Shaping a nanobody against a DUF6970 domain-containing protein

The target, a DUF6970 domain-containing protein from Bacteroidota, has this sequence: MRALVLLFLTSTLALTAASCEKIEVAGGTPKCIEKEIREFNQTSSCDDASVSEYWFQNKTVFTFEPGTCGADMATPVYDAKCNRLGSLGGIQGNTKINGEDFSNAEFVRVVWEK

The binder, a nanobody, starts from this sequence: DVQLVESGGGLVNPGGSLRLSCAASGRTSNILTMGWFRQAPGKEREFVVAIRYDGRTKDAVSLEGRFTISRDNAKNTVYLQINSLRPEDTAVYYCASSKFVSFRSLLRGSSFAYWGQGTLVTVSS

The site on the target includes strand residues Tyr54, Glu65, Thr75, Leu88, Phe107, Val110 and Glu113, helical Phe102 and Ser103, and loops around Pro66 to Met73 and Gly89 to Thr95. Residues are numbered sequentially along each chain, with no antibody numbering scheme.

Every structure and every verdict here is computed, not measured in an experiment. Each trial makes one or more substitutions in the parent, the best design so far, and is judged against it. The first parent is the starting nanobody, which has no reliable placement on the target.

Does Ser105Ile, in the binder's CDR3 loop, make it a weaker binder? Result: yes, it is predicted to be weaker. A small hydroxyl side chain becomes a branched hydrocarbon, but neither version settles on the target, so contacts cannot explain the difference. The parent stays.

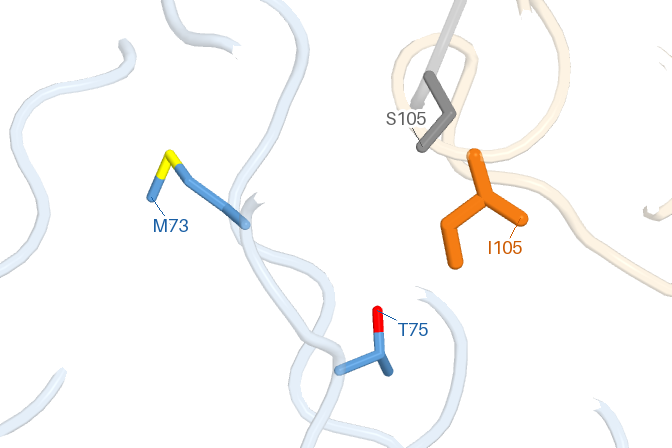
Ser105Ile near target Met73 and Thr75, with the old side chain in gray, the new one in orange and target residues in blue. These views use one predicted model apiece and draw its polar contacts as dashes; some don't hold up in repeat predictions, and the text doesn't count them.

What consequence do Phe100Ile and Leu106Trp, both in CDR3, have for binding? Result: predicted binding becomes weaker. One position gives up an aromatic ring and the other acquires a large one. Again there is no trustworthy pose to interpret, and neither substitution is kept.

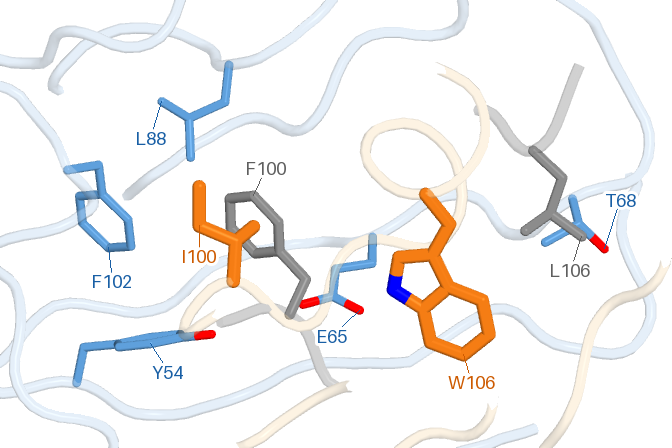
Phe100Ile and Leu106Trp, with target Tyr54, Glu65, Thr68, Leu88 and Phe102.

Is Arg52Asn in CDR2, together with Val101Trp in CDR3, a gain, a loss or neutral? Result: a predicted loss. The pair removes a positive charge and adds bulk, and the binder still finds no definite position. We cannot say which substitution is responsible, and both are dropped.

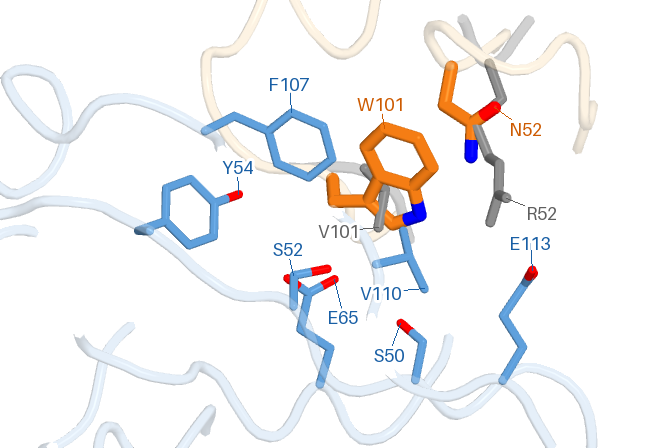
Arg52Asn and Val101Trp, with target Tyr54, Glu65, Phe107, Val110 and Glu113.

Will the target be bound less tightly after Lys99Leu and Ser105Ile in CDR3? Result: no, it is predicted to be bound more tightly. A credible pose now appears. The binder's Leu99 rests against target Tyr54, Phe102 and Ser103, and its backbone forms a hydrogen bond to Tyr54, while Ile105 makes no consistent contact. Since Ser105Ile alone did not help, Lys99Leu makes the difference in this pairing, perhaps because a charged lysine is poorly suited to these aromatic neighbors. Both substitutions enter the parent.

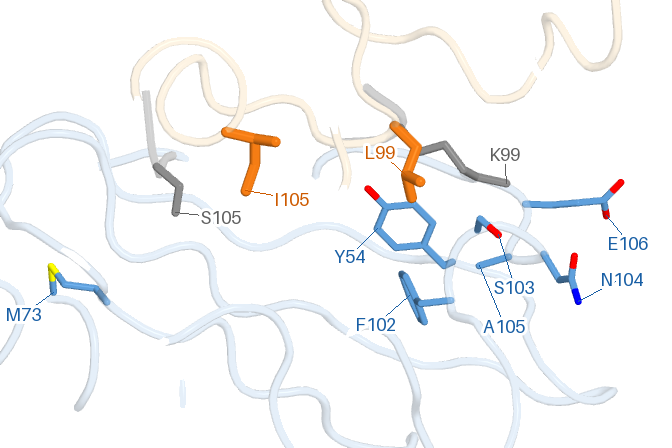
Lys99Leu and Ser105Ile, with target Tyr54, Met73, Phe102 and Ser103.

Do Leu32Lys in CDR1 and Leu99Met in CDR3 improve binding, or are they a liability? Result: they are a predicted liability, and the pose becomes uncertain. In the parent, Leu32 lies against target Phe107, and Leu99 against Tyr54, Phe102 and Ser103. Lysine brings charge to a nonpolar contact, and methionine is more flexible than leucine. Either could matter, and both leucines stay.

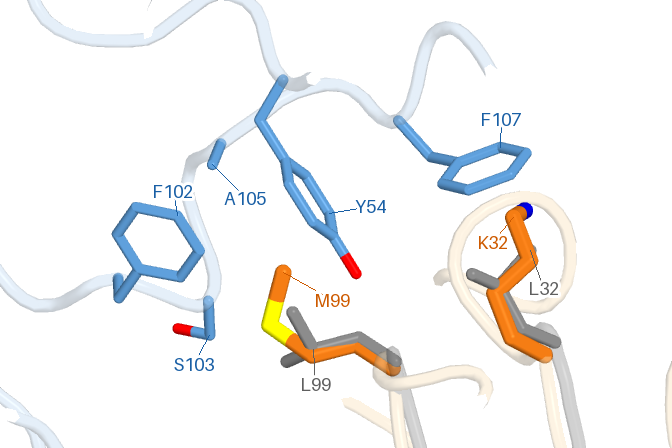
Leu32Lys and Leu99Met, with target Tyr54, Phe102, Ser103 and Phe107.

If we swap in Phe112Gly and Tyr114Phe, both in CDR3, does the binder hold on any differently? Result: yes, its predicted hold is much weaker, with no dependable pose. The parent's Phe112 nestles against target Leu88, Thr95 and Phe102, whereas Tyr114 only grazes Ser103. Removing a whole packed ring seems costlier than removing a peripheral hydroxyl, though this trial cannot separate the two. The parent is unchanged.

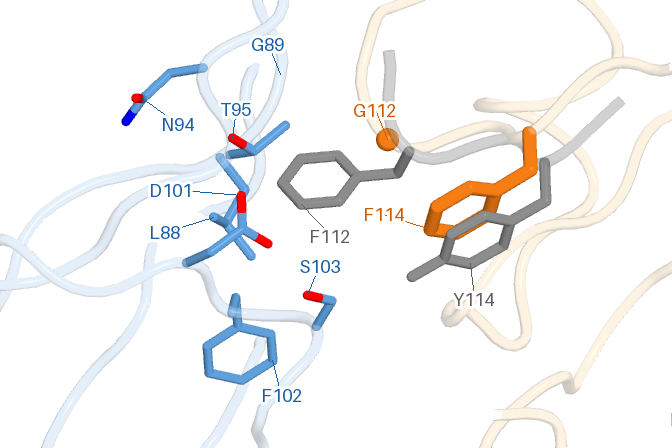
Phe112Gly and Tyr114Phe, with target Leu88, Thr95, Phe102 and Ser103.

Do Arg56Tyr in CDR2 and Val101Pro in CDR3 make this a weaker binder? Result: yes, a weaker one by prediction, and its placement is no longer clear. In the parent, Arg56 forms a salt bridge with target Glu113, and Val101 sits against Phe107 and Val110. Tyrosine cannot supply the charge, while proline constrains the backbone and lacks an amide hydrogen. Both are plausible costs, and neither substitution is retained.

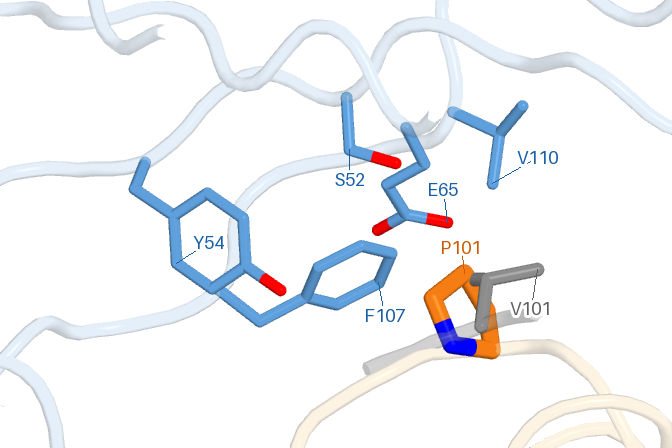
Val101Pro, with target Tyr54, Glu65, Phe107 and Val110.

What does Leu99Gly, alone in CDR3, do to binding? Result: computed binding becomes far weaker, and the pose is unresolved. Glycine can still make a backbone hydrogen bond, but it has no side chain to lay against target Tyr54, Phe102 and Ser103. This parent appears to depend on that packing, or on the loop shape that leucine supports. Leu99 stays.

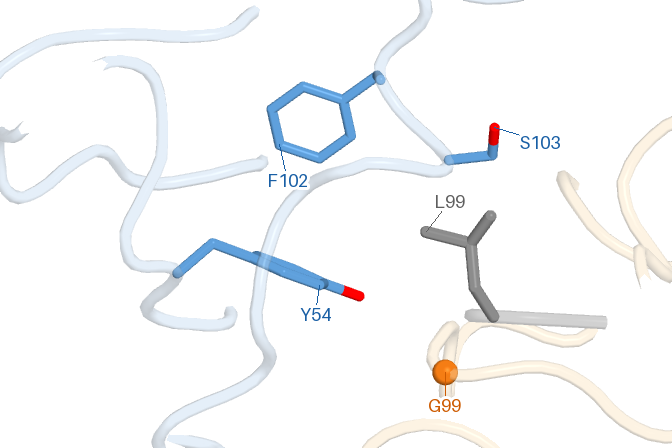
Leu99Gly, with target Tyr54, Phe102 and Ser103.

Would you label Leu32Gly in CDR1, with Ser111Lys in CDR3, as gain, loss or neutral? Result: a large predicted loss, leaving no convincing pose. The first substitution strips away the side chain that meets target Phe107. The second puts a long, charged side chain where serine only brushed Gly93 and Thr95. The blame cannot be divided, and both are discarded.

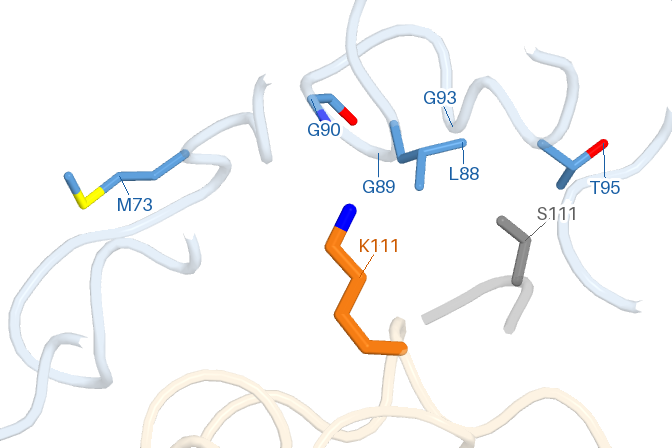
Ser111Lys laid onto the parent's pose, with target Leu88, Gly89, Gly93 and Thr95.

Will the target be bound less tightly after Phe100Arg in CDR3? Result: yes, far less tightly in the prediction, and the binder loses its defined position. The parent's Phe100 presses against target Glu65, Leu88 and Phe102. One might expect arginine to pair with the glutamate, but the other neighbors are hydrophobic and probably suit a neutral ring better. A nearby acid does not by itself make a good home for a positive charge. Phe100 stays.

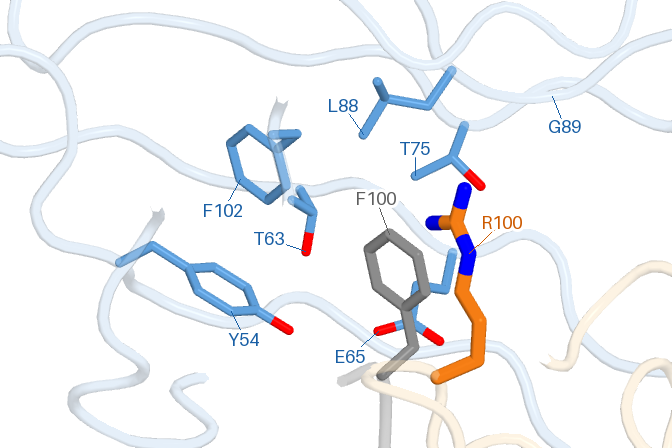
Phe100Arg laid onto the parent's pose, with target Tyr54, Glu65, Leu88 and Phe102.

Does Ser111Leu in CDR3 help binding, or hinder it? Result: it improves predicted binding. Where serine only skimmed target Gly93 and Thr95, leucine reaches Leu88 and Gly89. The added nonpolar packing apparently outweighs a contact lost elsewhere, between the binder's Arg104 and target Met73. Leu111 is carried forward.

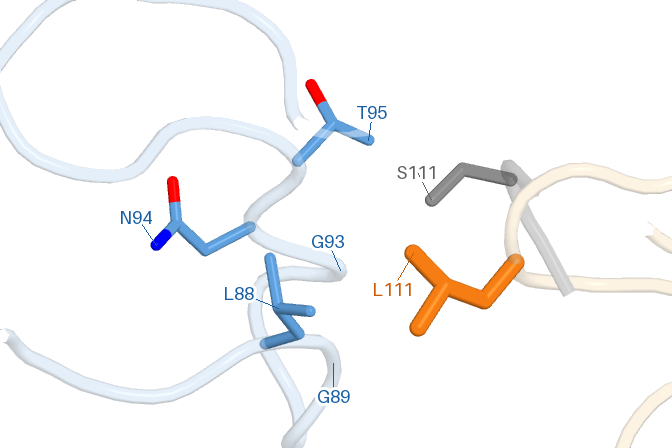
Ser111Leu, with target Leu88, Gly89, Gly93 and Thr95.

If we swap in Arg104Leu in CDR3, does the binder's grip change? Result: yes, the modelled grip is much weaker. Arginine lies against target Thr68 and forms a hydrogen bond to Thr75. Leucine keeps Thr68 and adds Pro66, but cannot make that bond. Farther along the loop, the binder's Leu111 leaves target Leu88 and its Phe112 leaves Ser103. In this parent, arginine may help seat the loop as a whole, and it is retained.

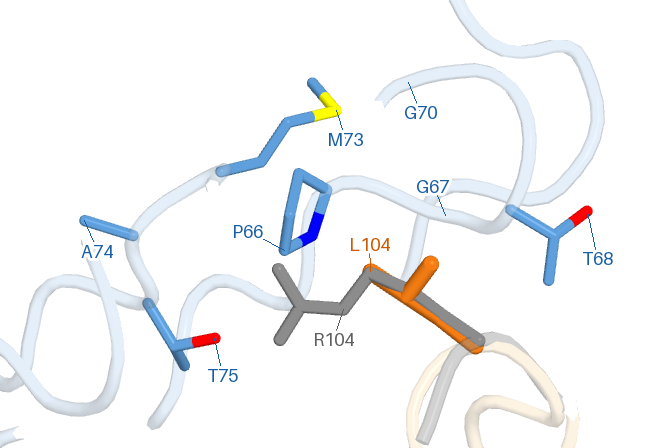
Arg104Leu, with target Pro66, Thr68, Met73 and Thr75.

Do Leu99Gly and Ser102Gly together, both in CDR3, make the binder weaker? Result: not weaker, but predicted to be far stronger. The pose shifts. Position 99 gives up its backbone hydrogen bond to target Tyr54 and its packing against Ser103, and now just grazes Tyr54 and Phe107. The binder's position 102 stays in light contact, with Tyr54 and Glu65 instead of Glu65 and Thr68.

The gains lie elsewhere. The binder's Val101 takes over the backbone hydrogen bond to target Tyr54, its Phe100 settles against that same tyrosine, and its Lys58 reaches Thr68. In exchange, binder Asn30 loses a hydrogen bond to the target's Ser103 backbone, Arg52 loses a salt bridge to Glu113, and Val101 leaves Val110.

The glycines may let CDR3 adopt a better-fitting shape. Leu99Gly alone was very costly earlier, so its effect seems to depend on Gly102, on the newer Leu111, or on both. Both glycines join the parent.

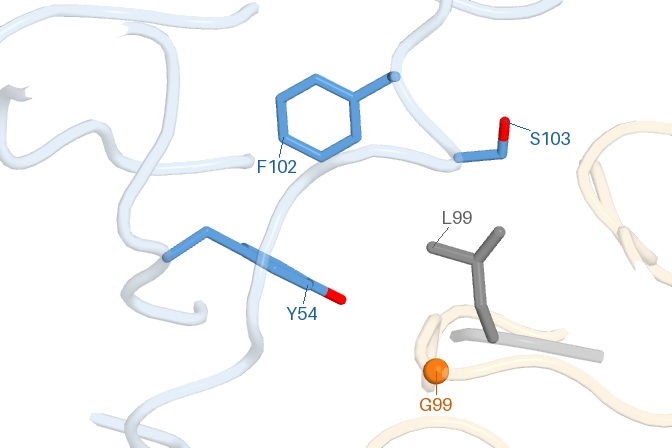
Leu99Gly, with target Tyr54, Phe102 and Ser103.

What consequence does Arg56Asn in CDR2 have? Result: predicted binding becomes much weaker. The salt bridge to target Glu113 dwindles to a glancing contact, as expected of a shorter, neutral side chain. The binder's Arg52 pairs with Glu113 instead, and its Leu107 meets Thr68, but these do not compensate. The interface seems to want the charge supplied from position 56 specifically, and Arg56 stays.

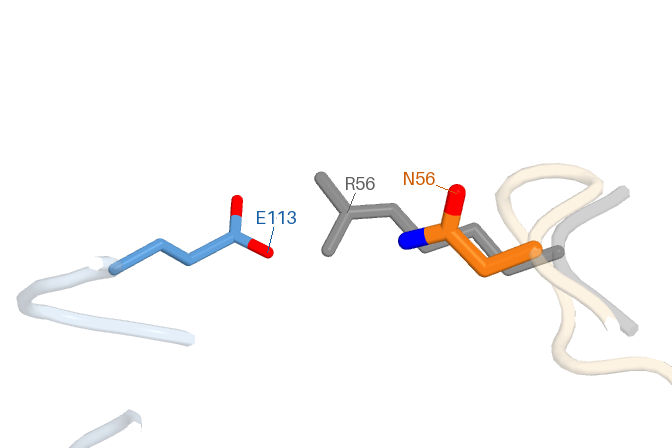
Arg56Asn, with target Glu113.

Is Ile105Phe in CDR3 a gain, a loss or neutral? Result: a large computed loss. In this parent, Ile105 fits against target Leu88 and Gly89. Phenylalanine keeps Leu88 but extends to Glu65 and Thr75. Meanwhile the binder's Phe100 loses Glu65 and Leu88, and its Arg108 loses a hydrogen bond to the target's Gly90 backbone, which suggests that the new ring crowds its neighbors out. Binder Arg52 gains a salt bridge to Glu113, and Arg104 gains contact with Pro66 and a hydrogen bond to the Asp72 backbone, but that is not enough. Ile105 stays.

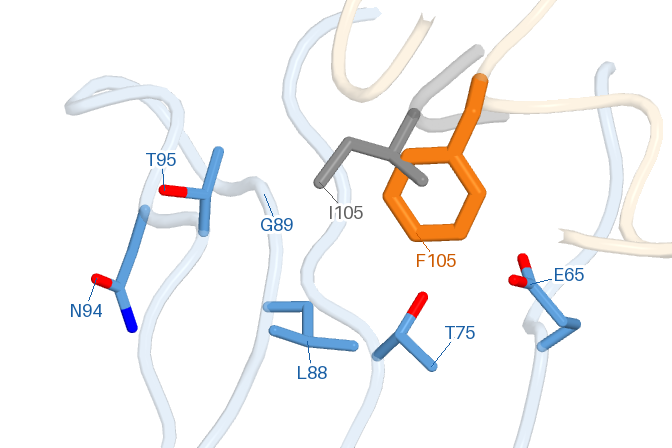
Ile105Phe, with target Glu65, Thr75, Leu88 and Gly89.

Will the target be bound less tightly after Arg104Leu in the present parent's CDR3? Result: no, more tightly according to the prediction. Here arginine forms a hydrogen bond to the backbone of target Gly70, rather than to Thr75. Leucine trades that for packing against Pro66, Thr68 and Met73, and the binder's Leu107 also comes to rest on Thr68. The same substitution was very costly before the glycines arrived, so the shifted pose probably gives leucine a better nonpolar seat. Leu104 is kept.

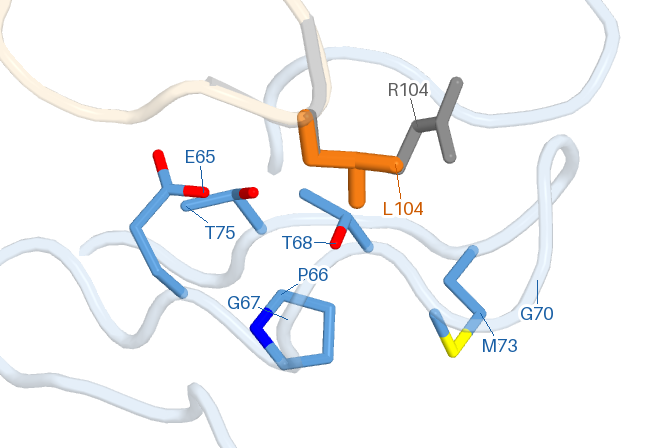
Arg104Leu, with target Pro66, Thr68, Gly70 and Met73.

That last variant is the best design overall, with a well-defined modelled interface and far stronger predicted binding than the start. It carries Lys99Gly, Ser102Gly, Arg104Leu, Ser105Ile and Ser111Leu, all in CDR3.

Its sequence is: DVQLVESGGGLVNPGGSLRLSCAASGRTSNILTMGWFRQAPGKEREFVVAIRYDGRTKDAVSLEGRFTISRDNAKNTVYLQINSLRPEDTAVYYCASSGFVGFLILLRGSLFAYWGQGTLVTVSS

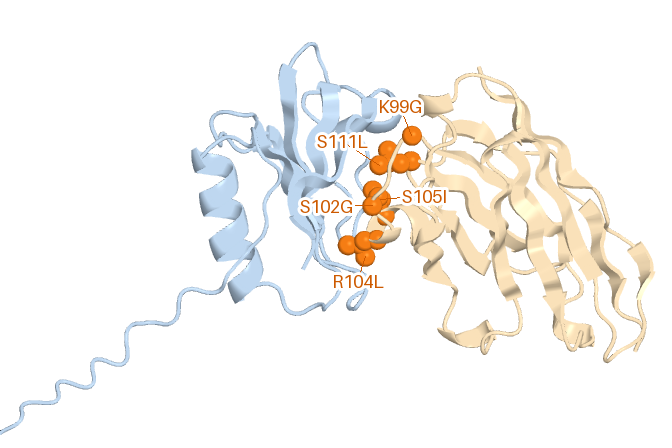
The whole final complex, with the target in pale blue, the binder in pale orange and side chains that differ from the start as orange spheres.

So what does this target want from a binder? The predictions favor a largely hydrophobic CDR3, with an aromatic ring at position 100 against target Tyr54, Glu65, Leu88 and Phe102. Around it they favor medium-sized aliphatic side chains: binder Leu104 on Pro66, Thr68 and Met73, Ile105 on Leu88 and Gly89, and Leu111, which ends up on Thr95, Phe102 and Ser103. Glycines at binder positions 99 and 102 are favored together in this setting. Target Phe107 is covered by the binder's Leu32, Tyr53 and Val101, the last also bonding to Tyr54 through its backbone.

Among polar contacts, the best-supported is the salt bridge from binder Arg56 to target Glu113. Binder Lys58 bonds to Thr68, and Arg108 to the backbone of Gly90 and Ile91, though neither was varied.

The predictions disfavor arginine at binder position 100, a bulky ring at 105 and loss of the charge at 56. Replacing Leu32 or Phe112 also fared poorly, but only in paired substitutions. At positions 99 and 104, the favored side chain depends on the rest of the loop, so a verdict from one parent should not be assumed to hold in another.